Interviewer: The target is the HTH LytTR-type domain-containing protein from Enterococcus: MHINFTWVKEKAINEIDIFANPENEARLLHIEKQLQQEQELLAIDPKNNRSVKLSLNQILSFETLGHLVKVTLLDQKSYILQKRLKELTALESQNFYRINNSQILNLNCIQSFQLGEHARLEVHTQTASIYVVSRHYAKNIKEKLSCSNN

The starting nanobody, numbered sequentially, is: QVQLQESGGGLVQAGGSLRLSCAASGRTFSDYVMGWFRKAPGKEREFVAAISWSGKNTYYADSVKGRFAFSRDNAKNTVYLQMNSLKPEDTAVYYCVANNSNSILVLRASQYDYWGQGTQVTVSS

This is the structural model for those sequences.
Amino acid sequence: MHINFTWVKEKAINEIDIFANPENEARLLHIEKQLQQEQELLAIDPKNNRSVKLSLNQILSFETLGHLVKVTLLDQKSYILQKRLKELTALESQNFYRINNSQILNLNCIQSFQLGEHARLEVHTQTASIYVVSRHYAKNIKEKLSCSNN
Amino acid sequence: QVQLQESGGGLVQAGGSLRLSCAASGRTFSDYVMGWFRKAPGKEREFVAAISWSGKNTYYADSVKGRFAFSRDNAKNTVYLQMNSLKPEDTAVYYCVANNSNSILVLRASQYDYWGQGTQVTVSS
Repeated sequence: MHINFTWVKEKAINEIDIFANPENEARLLHIEKQLQQEQELLAIDPKNNRSVKLSLNQILSFETLGHLVKVTLLDQKSYILQKRLKELTALESQNFYRINNSQILNLNCIQSFQLGEHARLEVHTQTASIYVVSRHYAKNIKEKLSCSNN
Repeated sequence: QVQLQESGGGLVQAGGSLRLSCAASGRTFSDYVMGWFRKAPGKEREFVAAISWSGKNTYYADSVKGRFAFSRDNAKNTVYLQMNSLKPEDTAVYYCVANNSNSILVLRASQYDYWGQGTQVTVSS
């Protein structure tokens, strides 16, 4: 399968045109589903126990909280997600990666990173939060940050 | 648990320098983000500086950037705040602070679980 990209500056950011032979319809419907993967998550506001829809682009990190997950937003508000971290691996397509045993981080929010002690990374985010990437994850995260095309 | 002991405060003329130290006892020091906050009479506590687990990243309040330098020595379980070009508005009680976590919002006082007793810095004009 050969794939070519054409960049059209005037195209709206939320629009993608795909031009292909009709025999690829089933394949493209599958791709369409992947492209329309969750842009939102359903979480619980712990202050009033209400369900809230969260846009992925406002999420900074996920962290274990007992049997649940705490979701921290860029504005530092927190919500509860009734899932386990291992159930969030699909969000890697949106640049969310496991950085240690308790946390998943939005790599789009990283401003800088540096080697720490014992083969760990120290990551500085746009919100002035800092995170440790443990040794087990550090090589993969460093590669993703170094190979990013913006 | 960690216990924090500040030293190096005192009286200094405007334009002068002081070096604050904070010795930590207890658990492995390299697991802690360290910081300094200060409180002047009639004012709320103010972030001064923070330093990452390895010491390789430092963060400063705008009011002290370029004048203060924060460093840590993990072998000695000690951090140092070199304060240069001191001004009367730097007068405050300076608190060494620490947090044992994989992440922290460095500017927020509530993020630090451990606080020293404080050391007075007085800058006369």

Designer: All structures and binding effects here are computed predictions, not experimental findings.

Interviewer: Does the nanobody bind better with L107T, in CDR3?

Designer: Yes, it is predicted to bind better, and it becomes the template for further mutations. Leu107 rests against target Ala128, whereas the smaller, polar threonine only grazes it. That reduced contact doesn't explain the gain.

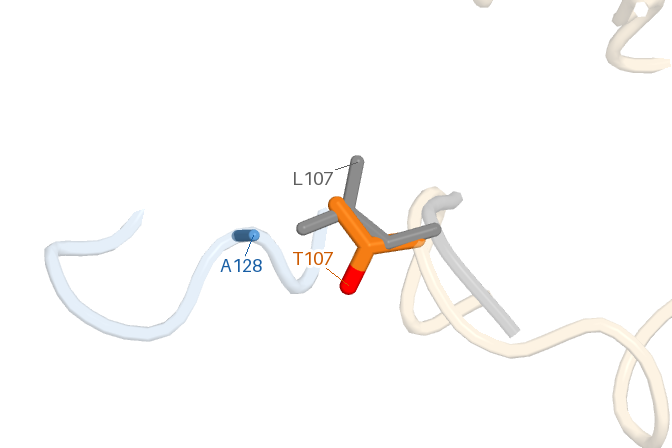
L107T beside target Ala128, with the old side chain gray, the new one orange and the target blue. Here and below, any dashes link polar atoms that lie close in one sampled model; the text goes by what most predictions agree on, which may be fewer bonds.

Interviewer: Suppose someone swaps in S54R, in CDR2. Is that an upgrade?

Designer: No, a large predicted downgrade. Ser54 sits against target Gly116 and hydrogen-bonds to target Glu122 through both backbone and side chain. The mutant has no reliable pose, but arginine is probably too bulky here, despite its complementary charge.

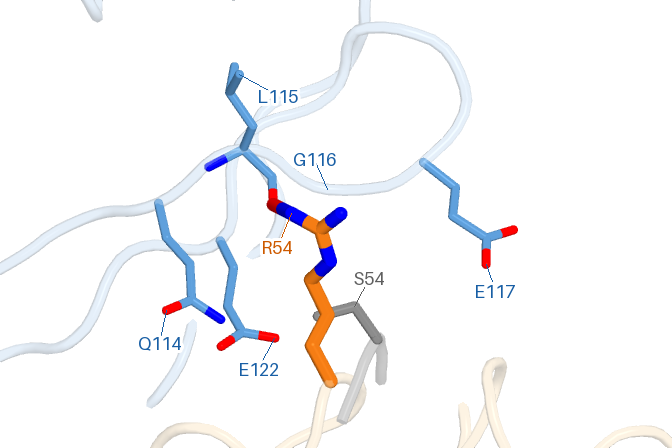
S54R near target Gly116, Glu117 and Glu122.

Interviewer: Imagine the template with N102G/I104P in CDR3. How does its affinity compare?

Designer: Predicted affinity is far lower. Binder Asn102 and Ile104 pair backbone to backbone with target Val132 and Ile130, and the mutant cannot be placed with confidence. Proline lacks an amide hydrogen and glycine adds flexibility, so either could undermine that pairing.

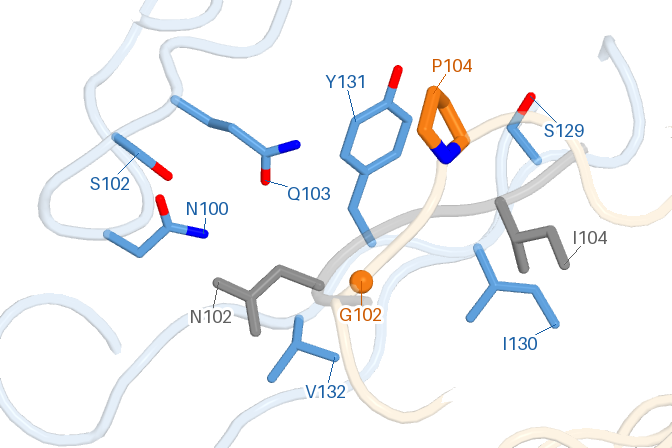
N102G/I104P near target Ile130, Tyr131 and Val132.

Interviewer: Is complex formation favoured or disfavoured by N57Y, in CDR2?

Designer: Strongly disfavoured, in the model. The template's Asn57 lies against target Gln114 and His124 and hydrogen-bonds to both. Tyrosine keeps the packing without the bonds. Their loss may not be the whole cause, since the hydroxyl-tipped ring could also fit poorly.

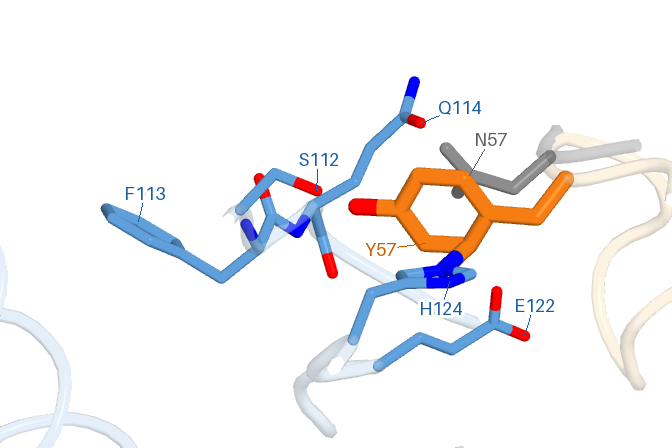
N57Y near target Gln114, Glu122 and His124.

Interviewer: Does N57F/V106L make it bind better?

Designer: Yes, predicted binding improves, and this becomes the template. Phe57 exchanges asparagine's hydrogen bonds for packing against target His124 and Ile130, while binder Tyr59 loses touch with Ile130. In CDR3, Leu106 keeps valine's backbone bond to target Ala128 and its contact with Ile130. Hydrophobic side chains plausibly suit this patch, but neither mutation can be credited alone.

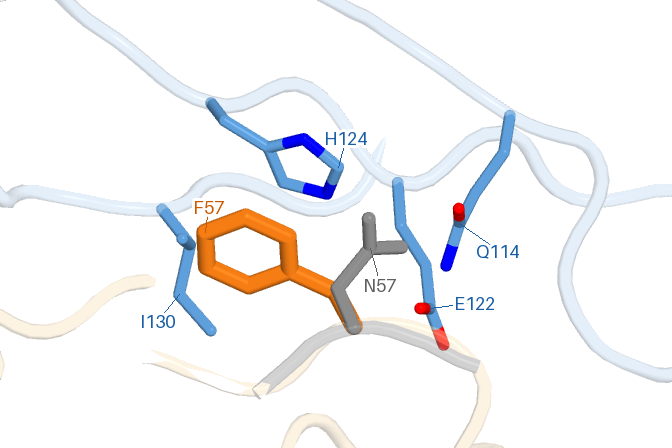
N57F near target His124 and Ile130.

Interviewer: Would swapping in K56S, in CDR2, be an upgrade?

Designer: No, the prediction is more of a wash, so lysine stays. Both residues touch target Gln114. Serine trades a hydrogen bond to the backbone of target Leu115 for one to Glu122, and binder Val33 gains contact with target Ile130. These changes may cancel out.

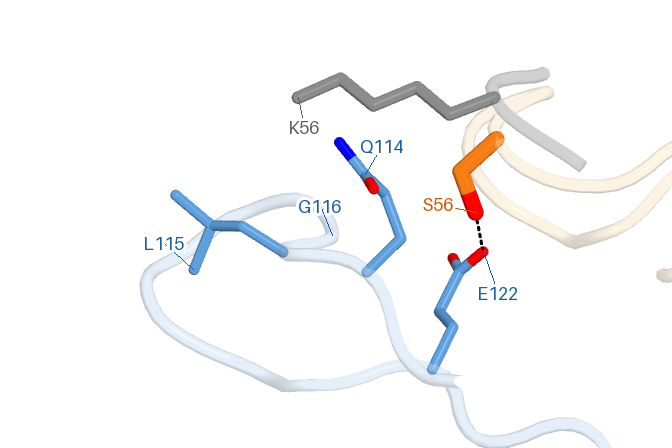
K56S near target Gln114, Leu115 and Glu122.

Interviewer: Picture a version differing only by S52A, also in CDR2. How does its affinity compare?

Designer: Computed affinity is comparable, and the template stands. Ser52 hydrogen-bonds to target Glu122, while alanine merely brushes Glu122 and Ile130. That particular bond seems dispensable.

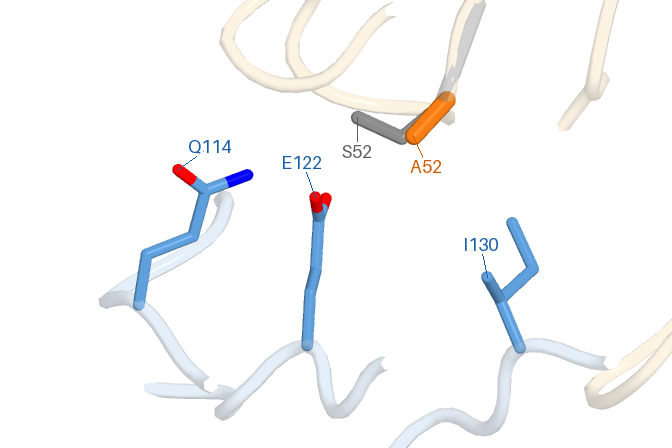
S52A near target Gln114, Glu122 and Ile130.

Interviewer: Does L105Q/S110D/D113S, in CDR3, favour or disfavour the complex?

Designer: It is predicted to favour it, and all three mutations enter the template. Gln105 keeps leucine's contacts with target Gln76 and Ala128, and its amide adds a hydrogen bond to the backbone of target Thr127. Binder Val33 and Leu106 gain packing against target Ile130 and Ala128, respectively. Binder positions 110 and 113 have no lasting target contact before or after. The new bond is a plausible cause, but its effect isn't isolated.

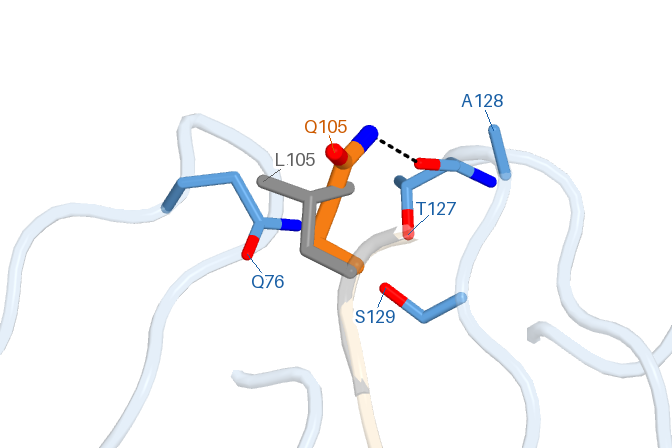
L105Q near target Gln76, Thr127 and Ala128.

Interviewer: Is binding better with I104V?

Designer: No, it is modelled as about the same, so Ile104 stays. The shorter valine keeps the backbone bond to target Ile130 but no longer packs against it. Binder Gln105 loses contact with target Ala128, while binder Arg108 gains packing and a hydrogen bond with target Gln76, perhaps compensating.

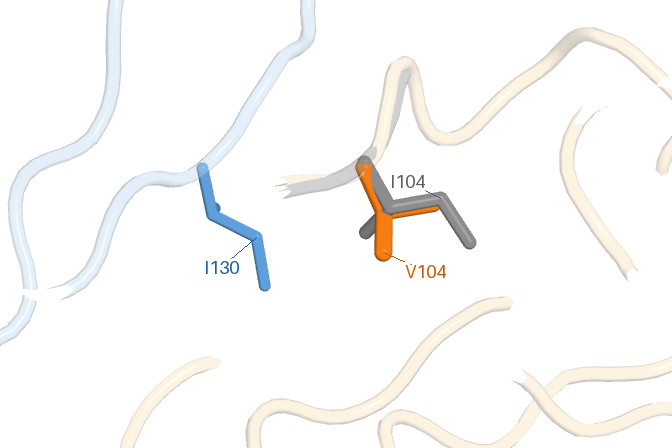
I104V beside target Ile130.

Interviewer: Suppose W53Y/F57N/I104V goes in. Is that an upgrade?

Designer: No, a predicted downgrade. In CDR2, Trp53 spans target Glu122, Ile130, Tyr131 and Val132, and the smaller tyrosine misses Tyr131. Asn57 recovers its hydrogen bonds to target Gln114 and His124, but binder Val104 and Val33 lack packing against target Ile130, and Gln105 loses its bond to target Thr127. Since I104V alone is neutral, losing one or both original aromatics probably matters more.

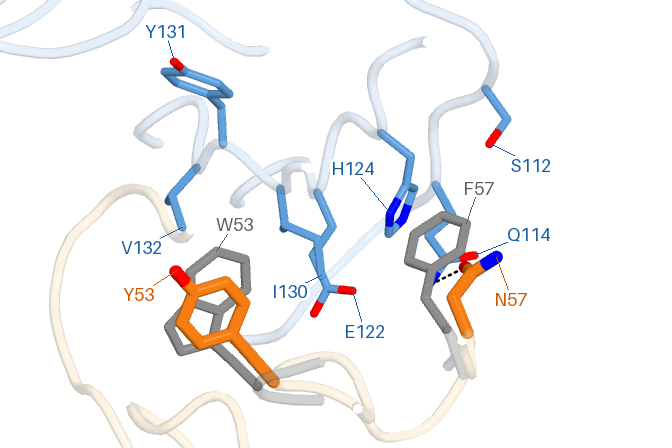
W53Y/F57N near target Gln114, His124, Ile130 and Tyr131.

Interviewer: Imagine the template with S52R/S54G/I104V. Where does its affinity stand?

Designer: Far lower, by prediction. The template's Ser52 and Ser54 both bond to target Glu122, and Ile104 lies against target Ile130. No trustworthy pose shows what replaces those contacts. With valine tolerated alone, crowding by arginine or loss of the Ser54 hydroxyl seems the likelier cause.

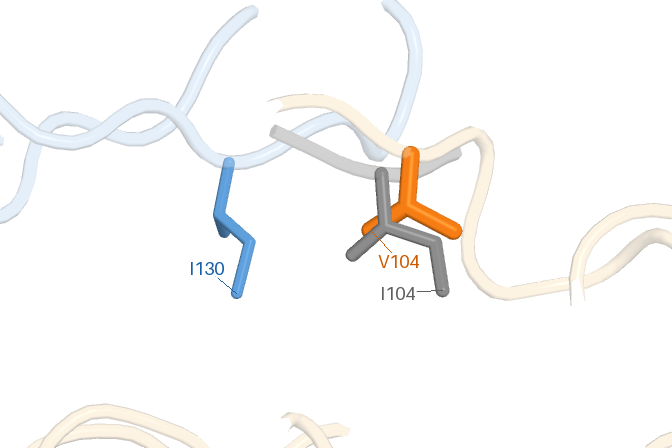
I104V beside target Ile130, with the mutant laid onto the template's pose.

Interviewer: Is complex formation favoured or disfavoured by K56R?

Designer: Neither, in the model, so the template is unchanged. Arginine preserves lysine's positive charge and its bond to the backbone of target Leu115, but loses the packing against Gln114. Together with K56S, this suggests a tolerant position.

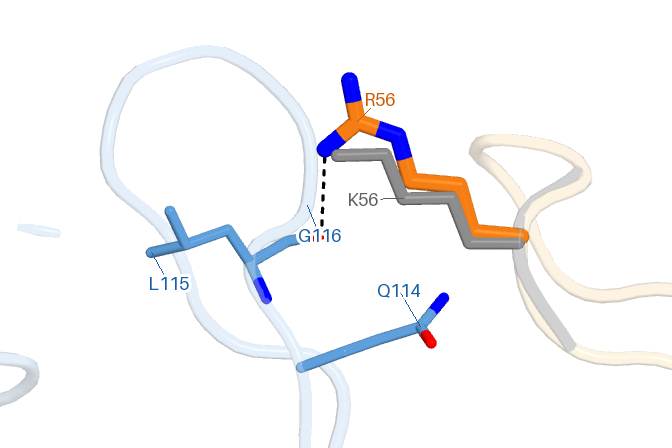
K56R near target Gln114, Leu115 and Gly116.

Interviewer: Does the F57Y/I104Y mutant bind better?

Designer: No, predicted binding is far worse. Phe57 rests on target His124 and Ile104 on target Ile130, but the mutant's placement is uncertain. Tyrosine at 57 also fares badly in N57Y, which casts suspicion on its hydroxyl, although a large ring at 104 could disturb the backbone pairing too.

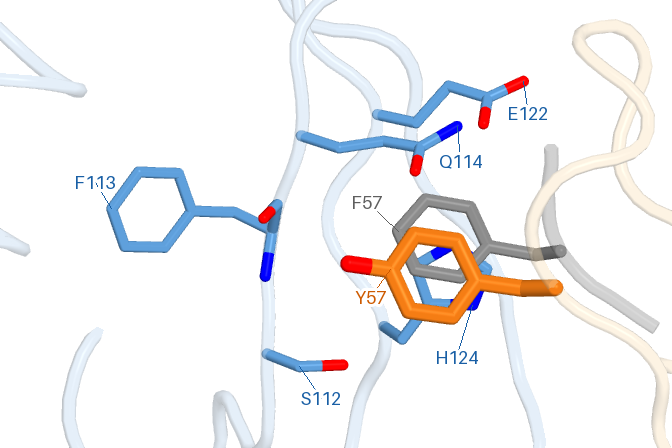
F57Y near target Gln114, Glu122 and His124.

Interviewer: Would S52A be an upgrade now that the template carries L105Q/S110D/D113S?

Designer: No, again a predicted wash, and serine stays. Alanine gives up the bond to target Glu122 and only skims Glu122 and Ile130. Small size may count for more here than the hydroxyl.

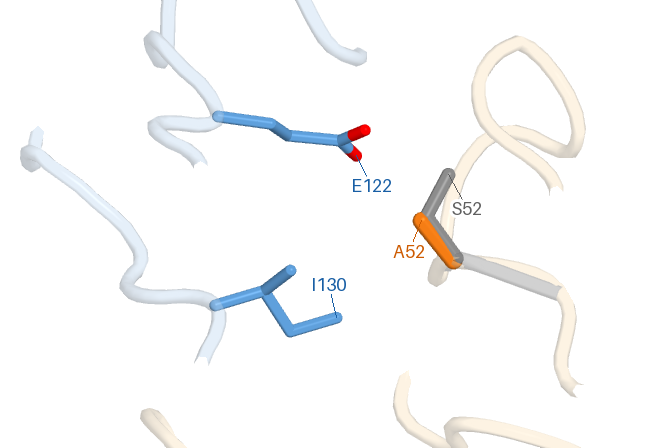
S52A near target Glu122 and Ile130.

Interviewer: Consider a version with S54L/S103G. How does its affinity compare?

Designer: Expected affinity is far lower. Leu54 touches target Glu117, abandoning serine's contact with Gly116 and its bonds to Glu122. In CDR3, Gly103 bonds to the backbone of target Ile130 but loses serine's bond to target Gln103 and its packing against Tyr131. Binder Asn102 also switches its backbone bond from target Val132 to Gln103. Both loops are disturbed, so either mutation could be responsible.

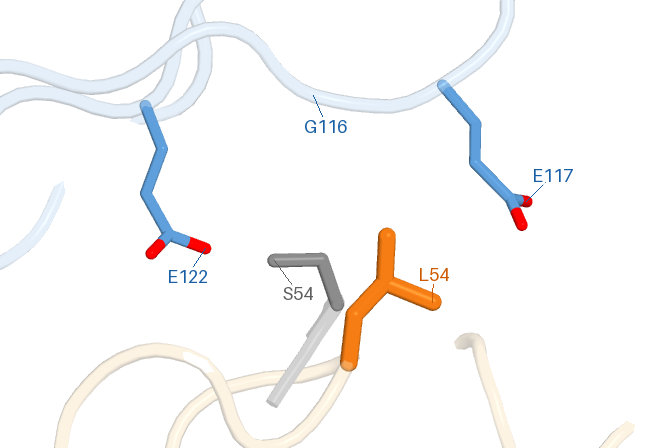
S54L near target Gly116, Glu117 and Glu122.

Interviewer: Is the complex favoured or disfavoured by S52N?

Designer: Disfavoured, according to the prediction. Asparagine still hydrogen-bonds to target Glu122, but binder Ser54 loses its backbone bond to that glutamate, and Leu106 its packing against target Ala128. The larger side chain may nudge CDR2 out of position.

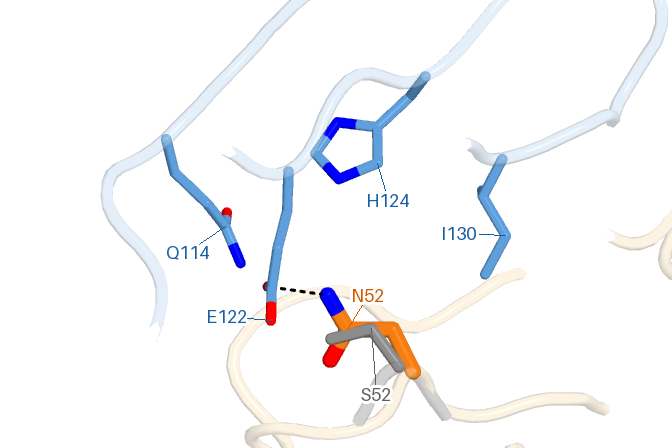
S52N near target Glu122, His124 and Ile130.

Interviewer: Which design comes out best overall?

Designer: The one carrying N57F/L105Q/V106L/L107T/S110D/D113S, which has a confidently modelled interface and is predicted to bind far better than the start: QVQLQESGGGLVQAGGSLRLSCAASGRTFSDYVMGWFRKAPGKEREFVAAISWSGKFTYYADSVKGRFAFSRDNAKNTVYLQMNSLKPEDTAVYYCVANNSNSIQLTRADQYSYWGQGTQVTVSS

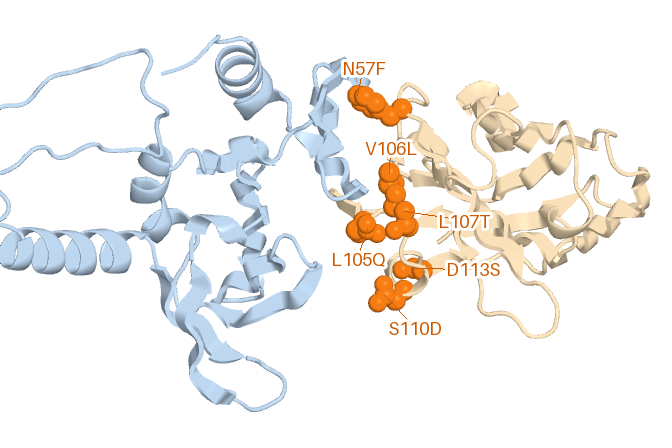
The final complex, with the target pale blue, the binder pale orange and the mutated side chains as orange spheres.

Interviewer: What does this target want from a binder?

Designer: The predictions favour a CDR3 whose backbone at 102, 104 and 106 pairs with target Val132, Ile130 and Ala128. Aliphatic side chains at binder 33, 104 and 106 cover Ile130, while Ser103 meets target Gln103 and Tyr131. Threonine is preferred to leucine at binder 107, and glutamine appears to suit 105, though only alongside other mutations.

In CDR2, they favour Ser54 bonded to target Glu122, a small residue at 52, the broad ring of Trp53, and probably Phe57 against target His124. Position 56 accepts lysine, arginine or serine. They argue against larger residues at 52 or 54 and tyrosine at 57. Proline or tyrosine at 104 and glycine at 54, 102 or 103 also look risky, although that evidence comes only from combined mutations.